The binder covers a surface of a DUF4864 domain-containing protein from Chloroflexota where helices meet a stretch of β-strands. Small and hydrophobic side chains line much of this patch, with charged residues among and around them.

Target sequence: MFQPPEPLYDAYPDPGLLAADVVSLQLDALQNNDLMPDDAGIRIAYRFASPNNRAATGDLERFIALVKNPLYAPLIGFDRAELGQAHIALGLDEAWQQVWIVRRIDGTAGFRWVLSRPQRGDFAGCWLVDAVVRTK

The starting design is a 66-residue minibinder with an N-terminal loop and two helices: MKSPDYFYMSPEEAAENLSFALMLMEDFFKEDGKDEEKAKAVAKFFLKKLKAILELLEESEKQEKQ

Computed backbone of the complex, before any changes:
């Protein structure tokens, strides 16, 4: 369900969000990216990128460019997403979830979200996104 | 449309994911002088990405044998 822009602008890491909630929030933001100024959707998605992810992908401007790379660009402005079950590792603060992106013009693309929940630091208890892997 | 829980990773797609990861690694190392903690964080990122790619390839191989 599309959420109003105000809830998206207030979407930040929070211990009350489940792993699947984080995936859905990032997808909502990315889907509506081109309807908001300054790549606001990608900027919102960046809020949920883990520190290790940010270390590799770089600052926000570089993260925006990387999401627009042809490998990930299908995530921007897609028509529909179908989410698989969220899978949580037993006894571990790790999760993954399969996402199927449907675009009217380009067809379908699959992505696997990989998440973790740190026990320490500024984001203790919050699910963050460690990586997104393109699938078919 | 296939179920969202049924997926497929071909060797071509695995190669594309690996090529993207190598691009990120190359860009990181071009920034000489990065501190030890940043290098460790980047290594952890790549290990997670590579592990996910490998797991997807293995799962796809099992699905094709069925």
């Amino acid at each position: 369900m599309f959420q109003p822009p105000e809830p998206l602008y207030d979407a930040y890491p929070d211990p009350g969000l489940l792993a699947a909630d984080v995936v859905s929030l990032q997808l909502d933001a990315l889907q509506n990216n081109d309807l908001m100024p300054d790549d606001a959707g990608i900027r919102i998605a960046y809020r949920f990128a883990s520190p290790n992810n940010r270390a590799a992908t770089g600052d926000l401007e570089r993260f925006i460019a990387l999401v627009k790379n042809p490998l990930y660009a299908p995530l921007i402005g897609f028509d529909r997403a179908e989410l698989g079950q969220a899978h949580i590792a037993l006894g571990l603060d790790e999760a993954w979830q399969q996402v199927w992106i449907v675009r009217r013009i380009d067809g379908t693309a699959g992505f696997r979200w990989v998440l973790s929940r740190p026990q320490r630091g500024d984001f203790a208890g919050c699910w963050l996104v460690d990586a997104v892997v393109r699938t078919k | 449309m296939k179920s969202p829980d049924y997926f497929y990773m071909s060797p071509e797609e695995a190669a594309e994911n690996l090529s993207f990861a190598l691009m990120l690694m190359e860009d990181f190392f071009k920034e000489d002088g990065k501190d030890e903690e940043k290098a460790k964080a980047v290594a952890k990122f790549f290990l997670k990405k590579l592990k996910a790619i490998l797991e997807l390839l293995e799962e796809s191989e099992k699905q094709e044998k069925q």

All structures and binding effects described here are computed, and confirming them would take experiments. Each variant is made from the working design, the best so far, and its substitutions are kept only if it ranks higher.

M23K replaces a methionine in binder helix 1 that only grazes target Leu66 and Asn69. The variant ranks lower than the starting design. It has no reliable pose, but a charge beside the target's leucine may be unfavorable.

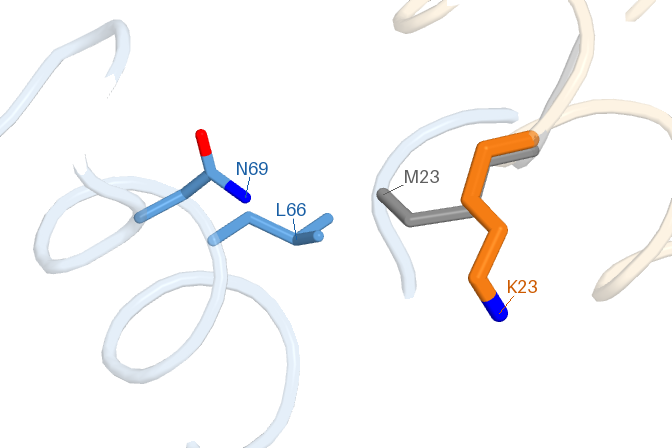
M23K beside target Leu66 and Asn69, with the old side chain gray, the new one orange and target residues blue. Only one of the repeated predictions is pictured each time, with dashes for its possible hydrogen bonds; a bond that most other predictions lack is treated as absent in the text.

K2R/K38R/A41V changes binder Lys2, which has no steady contact, and Lys38 and Ala41 in helix 2, which rest against target Ala55 and Asn52 respectively. It ranks far lower. No dependable pose emerges; larger side chains may crowd the target helix, though no single substitution can be blamed.

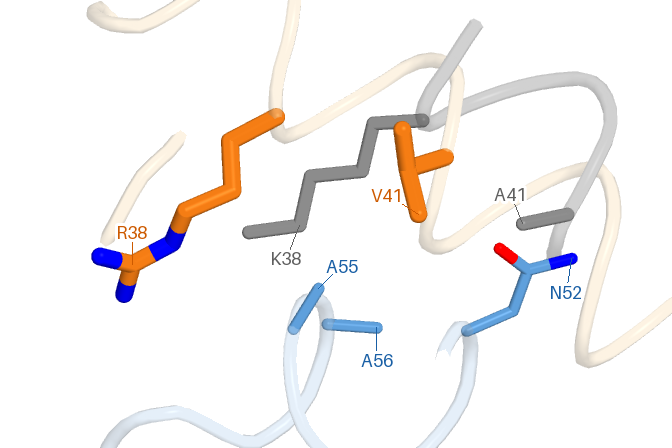
A41V and K38R with target Asn52, Ala55 and Ala56.

K2R/L56N pairs the same loop substitution with one at binder Leu56, which lies in helix 2 against target Arg112, Val133 and Thr135. This variant ranks far lower, and its placement is uncertain. Asparagine may cover these strand residues poorly, although K2R could also contribute.

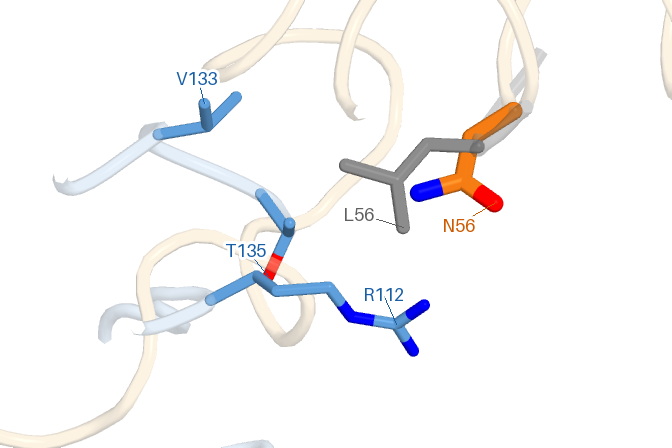
L56N, laid onto the earlier design's pose, with target Arg112, Val133 and Thr135.

F29L alters a helix 1 phenylalanine with no consistent target contact. It ranks higher and becomes the working design. Leu29 also stays off the target, but binder Phe45 gains a contact with target Ala131, so the benefit may come indirectly from how the binder's helices settle.

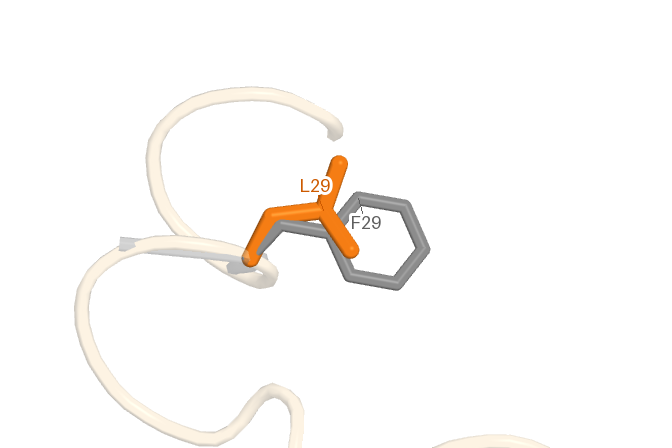
F29L, with no target residue close enough to draw.

In E31Q/V42I, the residues replaced are binder Glu31, a loop residue now salt-bridged to target Arg62, and Val42, which touches target Ala55 and Ala56 from helix 2. The pair ranks lower. Gln31 only brushes Arg62, while Ile42 keeps both alanine contacts. Binder Lys38 leaves Ala55, and binder Tyr6 gains target Trp100. The lost salt bridge is one plausible cause.

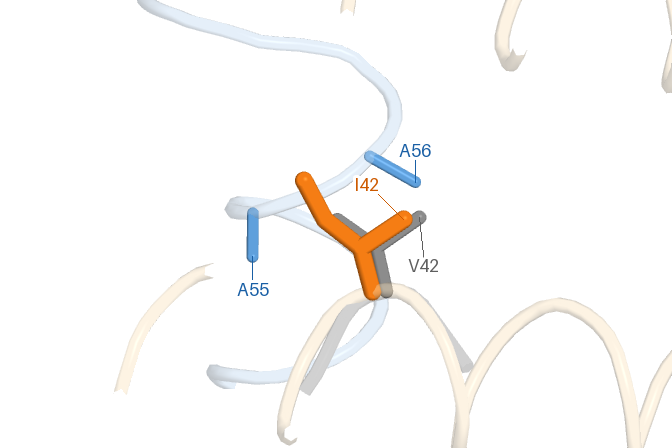
V42I with target Ala55 and Ala56.

D5E/K49F changes binder Asp5, by now without a steady contact, and Lys49 in helix 2, which hydrogen-bonds to target Tyr72 and the backbone of Val132. The result ranks higher, and both substitutions are carried forward. Phe49 sits against target Val133, while binder Val42 loses target Ala56 and binder Leu56 loses Val133. Covering a hydrophobic strand residue may be worth more than the lysine's hydrogen bonds, but the effect cannot be separated from D5E.

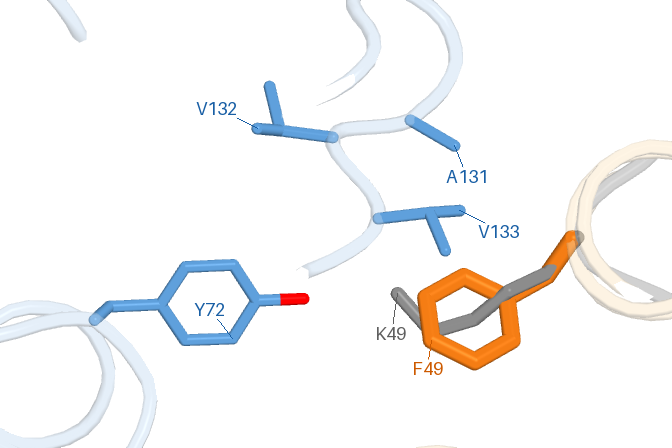
K49F with target Tyr72, Ala131, Val132 and Val133.

K38R/F45T involves binder Lys38, against target Ala55, and Phe45, whose ring reaches from helix 2 to target Asn53, Ala56, Asp130 and Ala131. It ranks far lower, with no trustworthy pose. Threonine is probably too small to span the target's helix and strand, though K38R may share the cost.

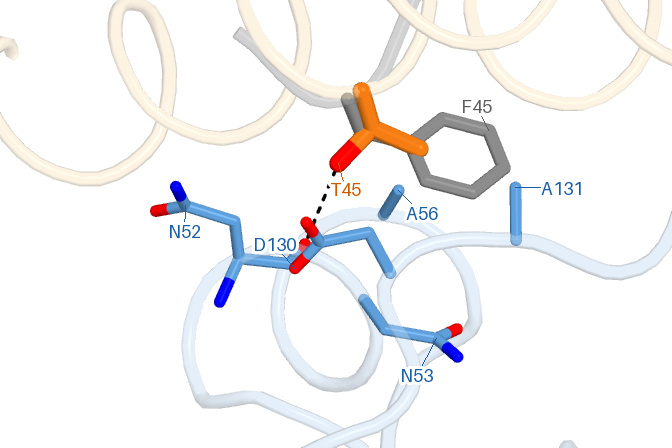
F45T with target Asn52, Asn53, Ala56, Asp130 and Ala131.

Y6S/F20L/L56R spans the binder. Its Tyr6 skims target Trp100, its Phe20 in helix 1 meets target Leu66, Leu71 and Tyr72, and its Leu56 touches target Arg112 and Thr135. The combination ranks far lower. Leu20 keeps the same partners, Ser6 grazes target Trp100 and Lys136, and Arg56 retains Thr135 but brings a positive charge close to Arg112. Binder Leu24 loses Leu66, although helix 2 gains contacts with target Thr57 and Val133. Charge repulsion and reduced aromatic surface are both plausible costs.

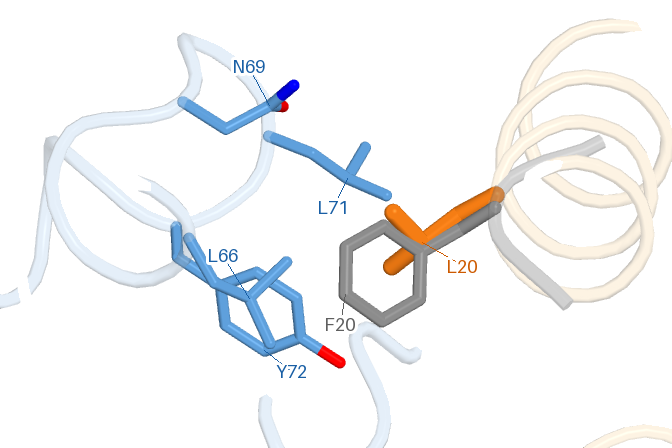
F20L with target Leu66, Asn69, Leu71 and Tyr72.

L24S/A41Y/A52V replaces binder Leu24, which lies in helix 1 against target Thr57 and Leu66, and two helix 2 alanines: Ala41 against target Asn52, and Ala52 just reaching target Val114 and Val133. It ranks far lower and cannot be placed reliably. Lost hydrophobic contact at position 24 or crowding at either alanine could be responsible.

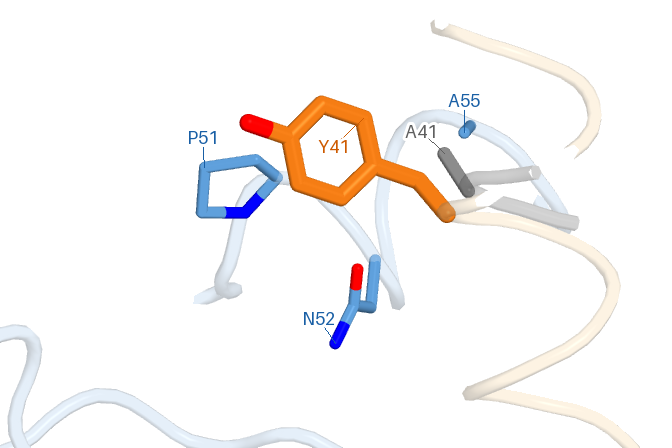
A41Y with target Pro51, Asn52 and Ala55.

S3R/F49M/L56W changes binder Ser3, a loop residue with no regular partner, along with Phe49 on target Val133 and Leu56 on target Arg112 and Thr135. The variant ranks far lower. With no credible pose, an oversized tryptophan and the loss of the ring at position 49 remain only candidate explanations.

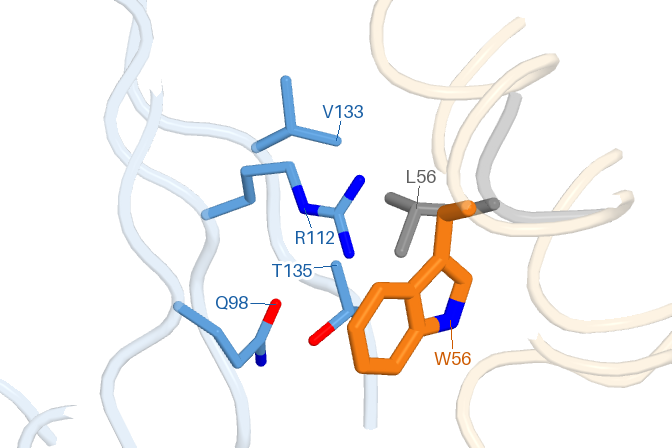
L56W with target Gln98, Arg112, Val133 and Thr135.

S3H/K48R/F49M again alters binder Ser3 and Phe49, together with Lys48, the helix 2 residue salt-bridged to target Asp130. It ranks far lower. Yet Arg48 keeps that bridge, adds one to target Glu94 and hydrogen-bonds to the backbone of target Leu115. Met49 touches target Ala131 and Val133, and His3 stays free. These contacts do not explain the drop.

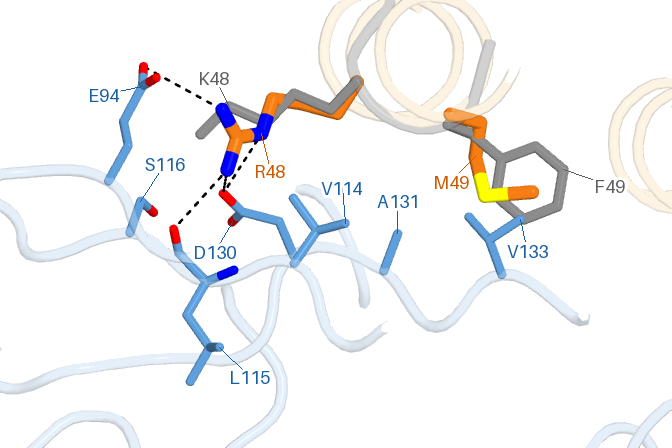
K48R and F49M with target Glu94, Leu115, Asp130, Ala131 and Val133.

F7M/F45P exchanges two binder phenylalanines: Phe7 in the loop, against target Gln98, and Phe45, against target Asn53, Ala56, Asp130 and Ala131. The variant ranks far lower and its pose is unresolved. Proline removes the aromatic ring and probably distorts helix 2, while the effect of F7M is unknown.

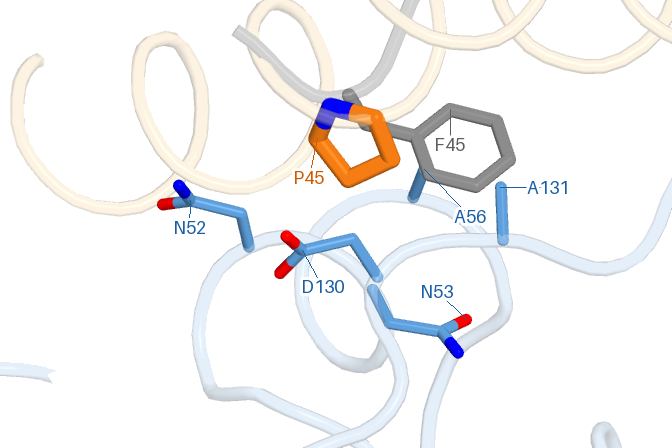
F45P, laid onto the earlier design's pose, with target Asn52, Asn53, Ala56, Asp130 and Ala131.

E13I/D27E/L56Q acts on both binder helices. In helix 1, Glu13 touches target Thr135 and Lys136, and Asp27 forms a salt bridge with target Arg62. In helix 2, Leu56 meets target Arg112 and Thr135. The variant ranks higher, and all three substitutions enter the working design. Ile13 rests on target Arg134, Glu27 hardly reaches Arg62, and Gln56 hydrogen-bonds to Arg112 while keeping Thr135. The binder's loop also engages: Lys2 forms a salt bridge with target Glu82, Glu5 makes a backbone hydrogen bond to target Lys136, and Tyr6 touches target Thr108. Together these gains seem to outweigh the lost bridge to Arg62.

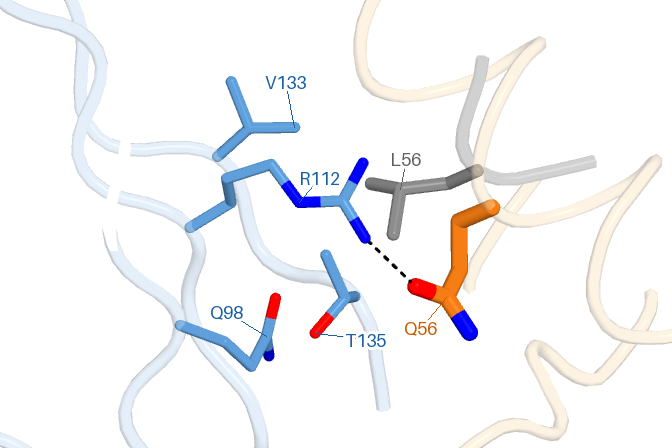
L56Q with target Gln98, Arg112, Val133 and Thr135.

F45E changes only the binder ring that contacts target Asn53, Ala56, Asp130 and Ala131. It ranks far lower. Glu45 touches target Asn52, Asn53, Ala56 and Asp130, placing its negative charge beside that aspartate. Binder Phe49 picks up Ala131, but binder Leu24 and Lys44 lose target Thr57 and Asn52 respectively. Loss of the ring would fit the threonine and proline results too, with repulsion a likely extra penalty here.

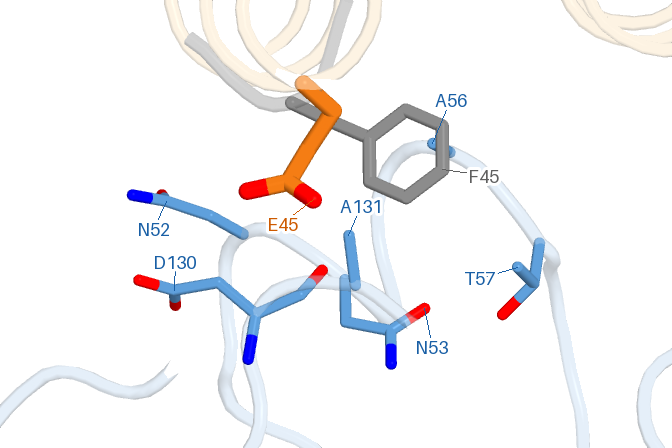
F45E with target Asn52, Asn53, Ala56, Thr57, Asp130 and Ala131.

S3T/Q56N changes the binder's unengaged Ser3 and shortens its Gln56, which hydrogen-bonds to target Arg112 and touches Thr135. This ranks lower. Thr3 finds no partner, and Asn56 keeps Thr135 but loses the hydrogen bond, probably for lack of reach. The binder's loop also loosens, with Lys2 leaving target Glu82 and Trp100, and Glu5 leaving target Lys136.

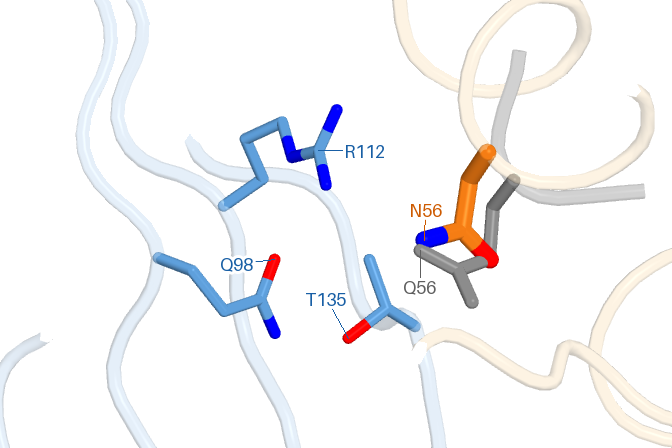
Q56N with target Gln98, Arg112 and Thr135.

I13E/Q56L restores the starting residues in place of binder Ile13, on target Arg134, and Gln56, bonded to target Arg112. The reversion ranks lower. Glu13 returns to target Thr135 and Lys136, and Leu56 to Arg112 and Thr135. Binder Phe7, Asn17 and Glu59 gain contacts with target Gln98, Arg134 and Arg112 respectively, but the same Lys2 and Glu5 contacts are lost again. Since Glu27 remains, the result suggests that Ile13, Gln56 or both help, perhaps by keeping the loop seated.

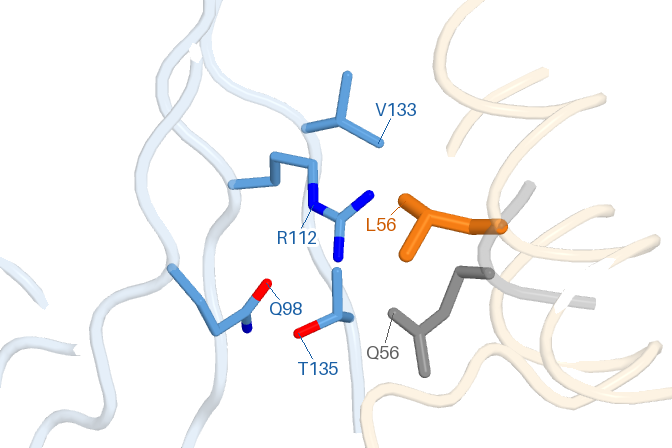
Q56L with target Gln98, Arg112, Val133 and Thr135.

The best design overall carries D5E/E13I/D27E/F29L/K49F/L56Q. It ranks far higher than the start, and its interface is predicted with confidence.

Final sequence: MKSPEYFYMSPEIAAENLSFALMLMEEFLKEDGKDEEKAKAVAKFFLKFLKAILEQLEESEKQEKQ

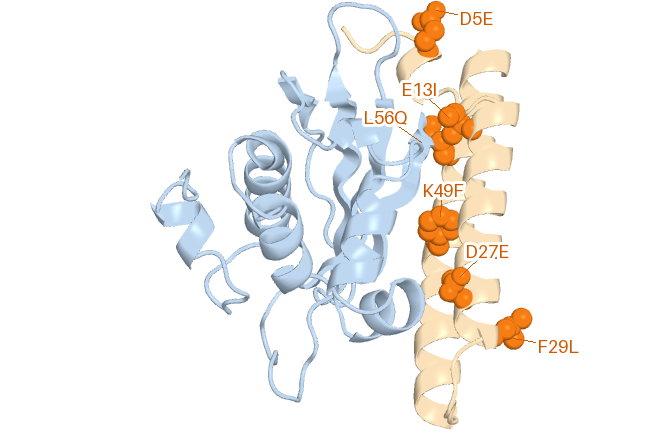
The final complex, with the target pale blue, the binder pale orange and side chains that differ from the start as orange spheres.

Against this target, the predictions favor a hydrophobic center with polar partners around it. The clearest case is binder Phe45, whose ring lies between the target's helix and strand. Binder Phe20 and Leu24 cover the patch around target Leu66, and binder Phe49 covers target Val133, although these positions change only alongside others. Around the center, the favored binder has Lys48 for target Asp130, Ile13 against target Arg134, and a glutamine at 56 long enough to hydrogen-bond to target Arg112. Its N-terminal loop lies against target Glu82, Trp100 and Lys136, and leucine is preferred to phenylalanine at binder position 29, off the interface.

The predictions argue against lysine at binder position 23 and glutamate at 45. More tentatively, because the evidence comes from combined substitutions, they also disfavor a small or helix-breaking residue at 45, added bulk at 41, arginine at 38, methionine at 49, and a short polar, positive or very large side chain at 56.